# Mutating a nanobody against a nucleotide pyrophosphohydrolase

A loop tryptophan is the landmark of this site on a nucleotide pyrophosphohydrolase from Eubacteriales. Acidic residues share its loop, and the neighbouring helices supply tyrosines, other hydrophobic side chains and more negative charge.

Target sequence: MNKNNLSIHDLMSLSKQLYELHKDTWEPMEPEHARDSILYMIEEVGEVISVIKKKSVDEMMNNEVVRSHLVEEFTDVLMYFTDALNRFKITPEEFSNAYVAKFEKNLDRDFTHDHKVFIEVN

Starting nanobody: DVQLVESGGGLVQAGGSLGLSCAASGTLSKDFVIGWYRQAPGKQREMVATSSSVGKIDYADSAKGRFTISRDNAKNTVYLQMNSLKPEDTAVYYCNYEDTIPYREPRDYWGQGTQVTVSS

Modelled complex:
């Protein structure tokens, strides 16, 4: 694991390690319990928004305490995200393949052409 | 956020039995530990019995073999059955709910307490 640049595999593995340490109190690592990870993730996006509403851009970029808090909130969002992936039994390979496929579709997508085709047909 | 209402306390003779209940309501998480603590006059509050959301149960040594914690998840209620009561069990018994939502600071909620008095 390169601690200066974590892969999706590394992030998902770290989330599994935390679950194993807390399995006496955290819900089982199963698909039926993935909903709550997503709910918690959305709540944590709310914490990011709270920082943005309370602090200036200059504070977020240049005040070490504010910036550390902002980064921490983003980190928590990602922890819930990877926890949800693990609970749905999505593998790092499956996720990465889907991400690249979606990226390539967006590179090739003719947003202007698709809009014109829809309008002309209708 | 979370409200806890204890009931079942009272006066009982040594060797007797008493059942406590605690109804939880409000914004309850699926990741929690709920249980019973007690505080005798002049002493620190101590754990008696706890149950986690996944069913992990822990007892204080003083409670093992005499007390049984159980839950009714449909009613969001935790129970403490106390048997073979002793005068040293005399205390105010408190219900505690701790949310253990992953990656967050735990938050504790406490009931008002119910008095248990064991006479010799």
């Amino acid at each position: 694991m390169n601690k200066n640049n974590l892969s999706i595999h590394d992030l998902m593995s770290l989330s599994k390690q935390l679950y194993e340490l807390h399995k006496d109190t955290w819900e089982p690592m199963e698909p039926e319990h993935a909903r709550d990870s997503i709910l918690y993730m959305i709540e944590e996006v709310g914490e990011v928004i709270s920082v943005i509403k309370k602090k200036s851009v200059d504070e977020m970029m240049n005040n070490e305490v504010v910036r550390s808090h902002l980064v921490e909130e983003f980190t928590d969002v990602l922890m819930y995200f990877t926890d949800a992936l693990n609970r749905f039994k999505i593998t790092p390979e499956e996720f990465s393949n889907a991400y690249v496929a979606k990226f390539e579709k967006n590179l090739d997508r003719d947003f202007t052409h698709d809009h014109k085709v829809f309008i002309e047909v209708n | 956020d979370v409200q806890l209402v204890e009931s079942g306390g009272g006066l009982v003779q040594a060797g007797g039995s008493l059942g406590l209940s605690c109804a939880a309501s409000g914004t309850l998480s699926k990741d929690f530990v709920i249980g019973w603590y007690r505080q005798a006059p002049g002493k620190q509050r101590e754990m008696v019995a706890t149950s986690s959301s996944v069913g992990k149960i822990d007892y204080a040594d003083s409670a093992k073999g005499r007390f049984t914690i159980s839950r009714d998840n449909a009613k969001n209620t935790v129970y403490l059955q106390m048997n073979s009561l002793k005068p040293e069990d005399t205390a105010v018994y408190y219900c505690n709910y701790e949310d253990t939502i992953p990656y967050r600071e735990p938050r504790d909620y406490w009931g008002q307490g119910t008095q248990v008095t064991v006479s010799s």

All structures and outcomes here were computed, with each mutation judged from a predicted interface and none from a measurement. Numbering is sequential along each chain, with no antibody scheme applied.

In the starting model, the nanobody's binding loops divided the site between them. CDR1 lay against target E27, D36 and Y40, CDR2 met target D24 and T25, and CDR3 reached from target W26 to the helices. Each trial mutated the current lead, which at first was the starting nanobody.

## Trial 1: P102→D

P102 in CDR3 rested against target W26 and Y40, and its backbone hydrogen-bonded to target Y80. Aspartate here came out far behind in the prediction. The variant could not be placed reliably, perhaps because it lost proline's rigidity and brought negative charge into an already acidic site.

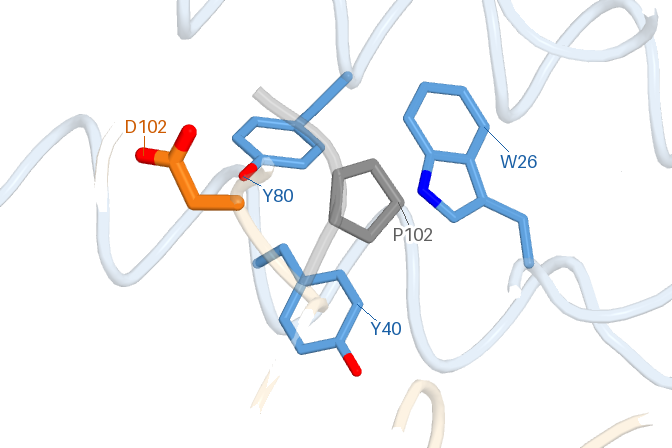
P102→D overlaid on the earlier pose, with the old side chain gray, the new one orange, and target W26, Y40 and Y80 blue. These views use one predicted model apiece and draw its polar contacts as dashes; the text counts only contacts that most of the models share.

## Trial 2: V54→N and R104→I

V54 in CDR2 touched target D24. R104 in CDR3 formed salt bridges with target E43 and E44, lay along target Y40, and hydrogen-bonded to that tyrosine's backbone and to target Y80. The pair of mutations was predicted to be severely damaging, and no dependable arrangement emerged. Isoleucine cannot replace arginine's polar contacts, although either mutation could have contributed.

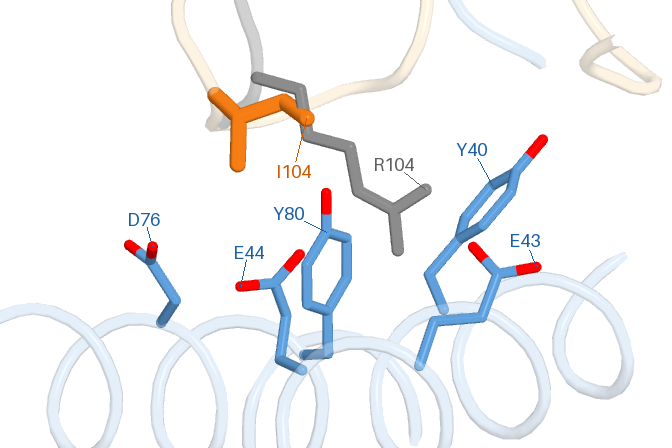
R104→I beside target Y40, E43, E44 and Y80.

## Trial 3: S29→L and V54→I

S29 in CDR1 only grazed target Y40, while the nanobody's V54 leaned on target D24. With larger hydrophobic side chains at both positions, the design fell far behind in the prediction. Its placement was uncertain, and the modest original contacts do not explain so large a loss.

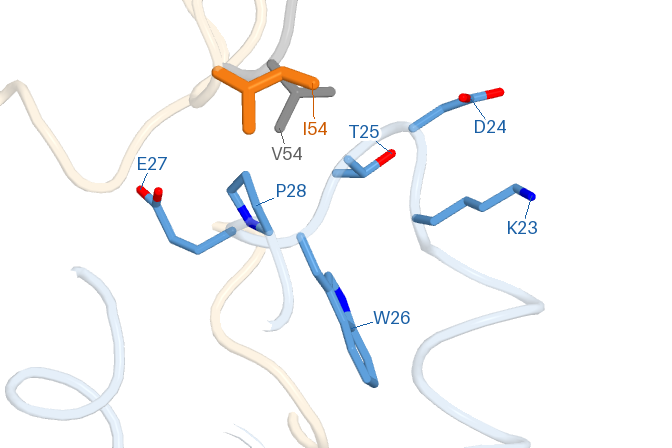
V54→I beside the target loop from K23 to P28.

## Trial 4: S52→R and T100→Y

S52 in CDR2 hydrogen-bonded to the backbone of target D24 and touched target T25. T100 in CDR3 bonded through its own backbone to target W26. The prediction put this variant far behind the current lead, without a trustworthy pose. The bulkier side chains may have crowded the target loop, but their effects cannot be separated.

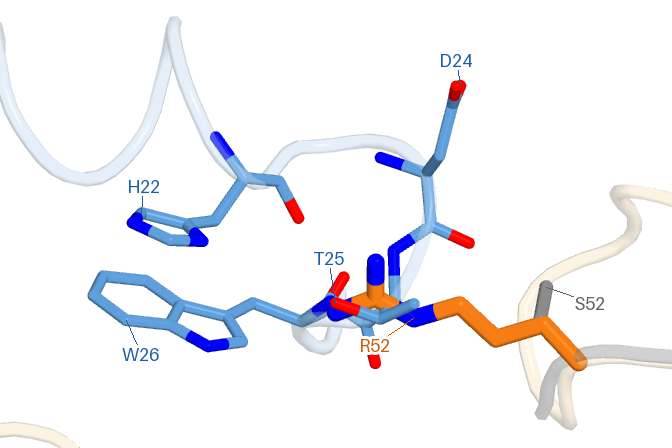
S52→R overlaid on the earlier pose, near target H22, D24, T25 and W26.

## Trial 5: K30→R

K30 in CDR1 lay against target E27 and D36. Arginine, which keeps the positive charge, was predicted to be damaging. The complex was too uncertain to read contacts from, but the result suggests that side-chain shape matters here as well as charge.

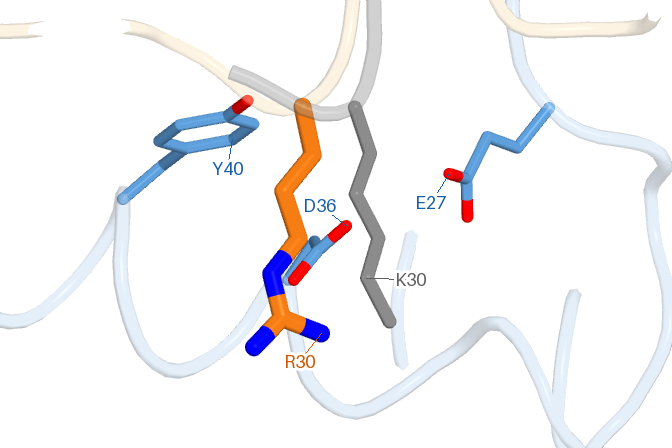
K30→R near target E27, D36 and Y40.

## Trial 6: K56→F and R104→D

Both nanobody residues made salt bridges, K56 with target D24 and R104 with target E43 and E44. Replacing them was predicted to be highly damaging, and the nanobody found no convincing position. A plausible cause is the combined loss of charge complementarity, with aspartate now likely to repel the target's glutamates.

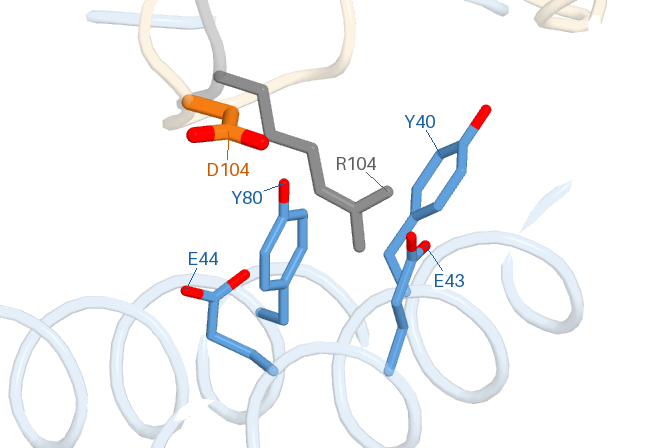
R104→D with target Y40, E43, E44 and Y80.

## Trial 7: S53→V and Y103→T

S53 in CDR2 hydrogen-bonded to the backbone of target T25, and Y103 in CDR3 nestled among target L18, W26, M79 and Y80. This combination came out far behind in the prediction and gave no reliable complex. Valine lacks serine's hydroxyl and threonine lacks tyrosine's reach, so either loss might be responsible.

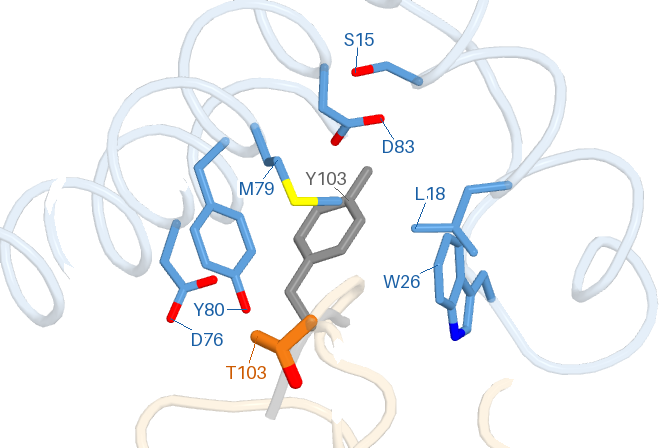
Y103→T among target L18, W26, M79 and Y80.

## Trial 8: Y103→V

Here the nanobody's Y103, with its contacts to target L18, W26, M79 and Y80, was mutated alone. Valine was predicted to be severely damaging, leaving the pose unresolved. Hydrophobic character alone seems insufficient, since a short, branched side chain probably cannot span the surfaces that an aromatic ring covers.

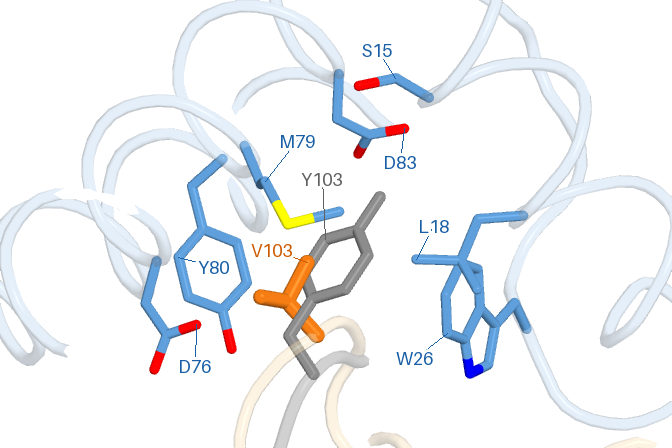
Y103→V among target L18, W26, M79, Y80 and D83.

## Trial 9: K30→R and V54→L

The nanobody's K30 touched target E27 and D36, and its V54 touched target D24. The double mutant came out behind in the prediction, again with uncertain placement. K30→R alone had fared similarly, so leucine offered no evident rescue. The starting nanobody remained the current lead.

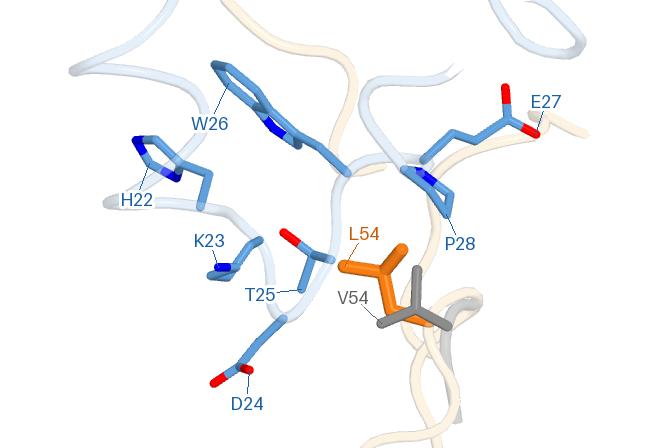
V54→L overlaid on the earlier pose, beside target residues H22 to P28.

## Trial 10: T100→N

T100 in CDR3 met target W26 through a backbone hydrogen bond. Asparagine was predicted to be advantageous, and this variant became the current lead.

N100 kept the backbone bond and added contact with target T25, probably because its amide reaches farther than threonine's side chain. Elsewhere, nanobody D31 gained contact with target W26 and lost its hydrogen bond to target Y40. Nanobody S52 no longer touched target T25, nor did nanobody P102 touch target Y40. The benefit may therefore reflect a small resettling of the whole interface.

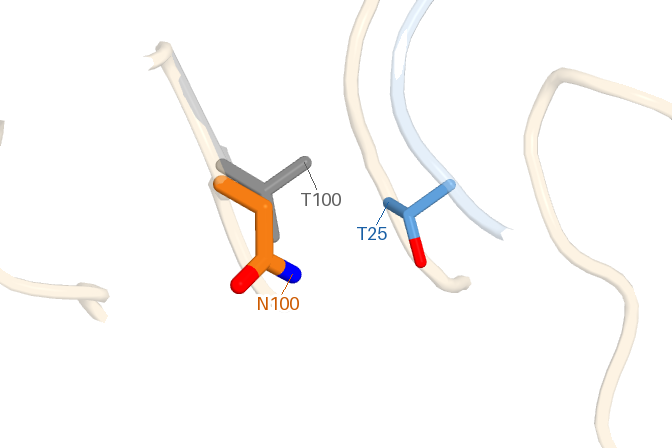
T100→N beside target T25.

## Trial 11: D31→S and P102→A

D31 in CDR1 touched target W26 and hydrogen-bonded to the backbone of target E27, close to that glutamate's like charge. Nanobody P102 also touched target W26 and bonded through its backbone to target Y80. The variant came out behind the current lead in the prediction.

Both new residues preserved the packing and hydrogen bonds, the charge conflict disappeared, and nanobody Y103 gained contact with target D83. The contacts thus do not explain the loss, though alanine may have left CDR3 more flexible.

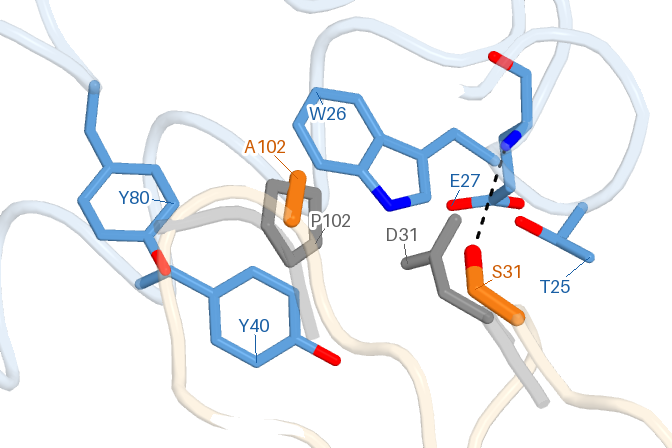
D31→S and P102→A with target W26, E27, Y40 and Y80.

## Trial 12: K30→Y

In the current lead, nanobody K30 touched target E27 and formed a salt bridge with target D36, but also sat near the positive charge of target R35. Tyrosine was predicted to be strongly damaging. No credible pose resulted, possibly because the large ring fitted poorly among these charged residues and could not replace the salt bridge.

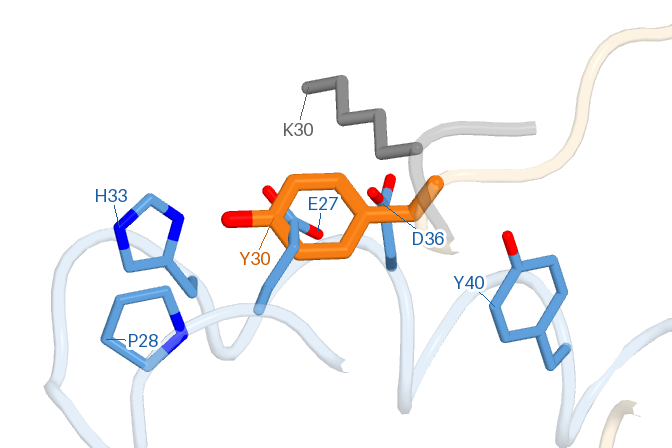
K30→Y overlaid on the earlier pose, near target E27, P28, H33, D36 and Y40.

## Trial 13: K30→H and D31→N

Nanobody K30 contacted target E27 and D36 near target R35, while nanobody D31 touched target W26 and bonded to the backbone of target E27. Mutated together, they came out ahead in the prediction, and both changes joined T100→N in the current lead.

H30 still touched target E27 and now hydrogen-bonded to target D36. N31 kept the bond to the target's E27 backbone but lost contact with its W26. Neutral asparagine and largely neutral histidine may have relieved the like-charge pairings while preserving hydrogen bonding. Neither was tried alone, so the credit belongs to the pair.

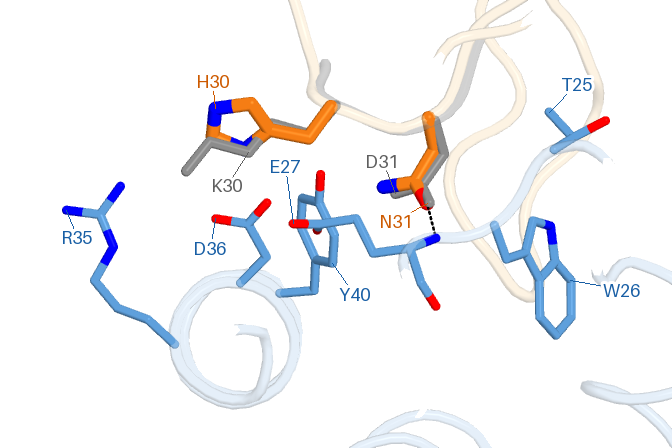
K30→H and D31→N with target W26, E27, R35 and D36.

## Trial 14: V54→I and P102→S

Nanobody V54 now rested on target D24 and T25, and nanobody P102 retained its contacts with target W26 and Y80. The prediction placed this variant far behind, with no well-defined complex. Extra bulk in CDR2, a looser CDR3 or both could account for it.

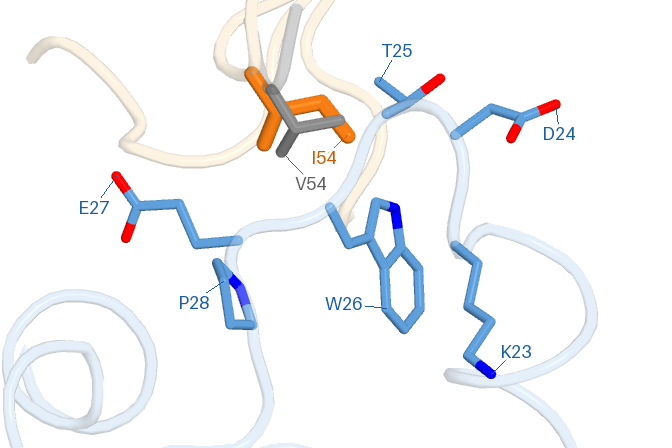
V54→I next to target D24, T25 and the surrounding loop.

## Trial 15: S52→F

S52 in CDR2 hydrogen-bonded to the backbone of target D24. Phenylalanine there was predicted to be highly damaging.

F52 touched target T25 but made no such bond. Nanobody S53 and N31 also lost their bonds to the target loop's backbone, and nanobody H30 left target E27. N31 instead touched target E27 and hydrogen-bonded to target D36 and Y40. The ring probably pried the nanobody away from the loop backbone, a reading that also fits the trial containing S52→R.

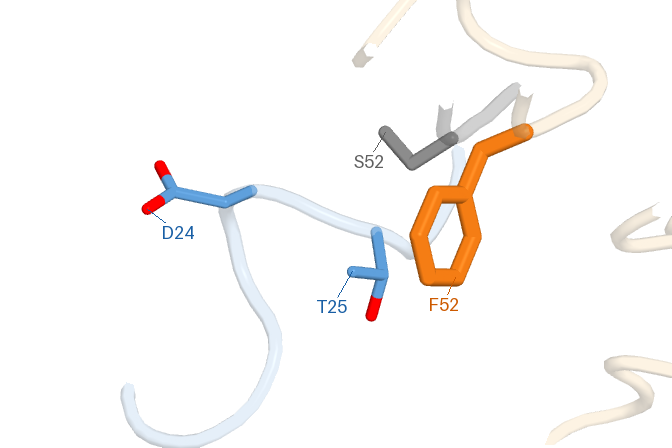
S52→F beside target D24 and T25.

## Trial 16: R104→Y

Nanobody R104 still formed salt bridges with target E43 and E44 and engaged target Y40 and Y80. With tyrosine, the design came out behind in the prediction.

Y104 hydrogen-bonded to target E44 and touched target Y80, but the salt bridges and the contacts with target Y40 were gone. Nanobody N31 gained contact with target W26, while nanobody V54 parted from target T25. Like isoleucine and aspartate, tyrosine lacks the positive charge that this patch appears to prefer.

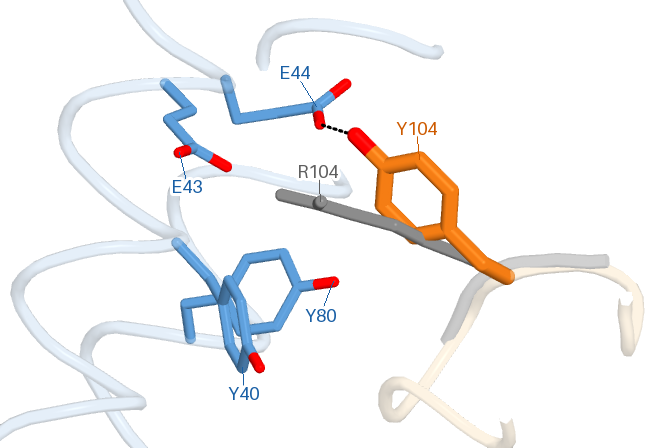
R104→Y with target Y40, E43, E44 and Y80.

## Trial 17: F32→D

F32 in CDR1 made only glancing contact with target T25. Aspartate was predicted to be damaging. D32 was just as marginal a contact, but nanobody S53 lost its hydrogen bond to the backbone of target T25. The phenylalanine may act indirectly, by supporting the neighbouring CDR2 loop.

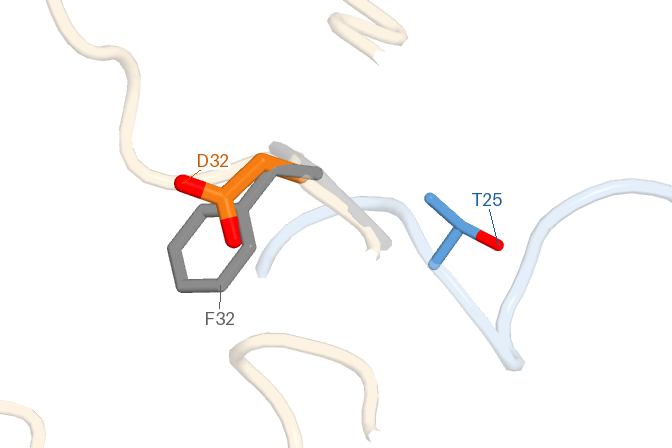
F32→D near target T25.

## The final design

The best design overall came from trial 13 and carried K30→H, D31→N and T100→N. It came out far ahead of the starting nanobody in the prediction, although its interface was modelled with only moderate confidence.

Final sequence: DVQLVESGGGLVQAGGSLGLSCAASGTLSHNFVIGWYRQAPGKQREMVATSSSVGKIDYADSAKGRFTISRDNAKNTVYLQMNSLKPEDTAVYYCNYEDNIPYREPRDYWGQGTQVTVSS

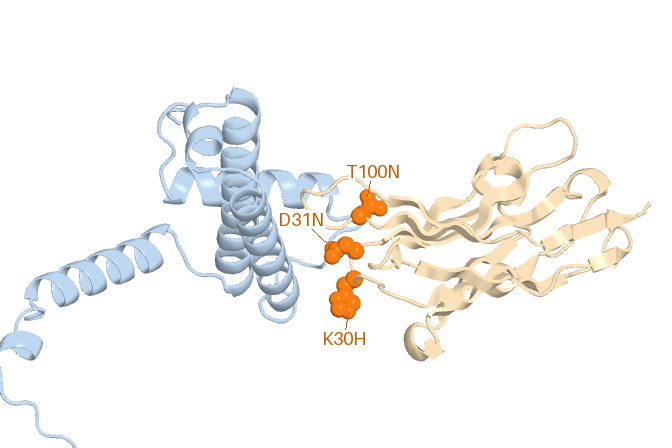
The whole final complex, with the target pale blue, the nanobody pale orange and the side chains changed by K30→H, D31→N and T100→N as orange spheres.

## What this target wants from a binder

The predictions favor a CDR3 with a large aromatic side chain at 103, among target L18, W26, M79 and Y80, and arginine at 104, facing target E43 and E44. They also favor proline at 102 against target W26 and asparagine at 100 beside target T25. Nanobody I101 touched target Y40 but was never varied.

Along the target loop, the predictions favor compact polar residues that hydrogen-bond to its backbone, as nanobody N31, S52 and S53 did. Histidine at 30 with asparagine at 31 was preferred to the original charged pair, and F32 appears worth keeping as support. Nanobody V54 and K56 lay against target D24, but both were changed only alongside other mutations, so their own preferences remain uncertain.

The changes to avoid, on these predictions, are bulk at binder position 52, arginine or tyrosine at 30, aspartate at 32 or 102, a short side chain at 103, and loss of the positive charge at 104.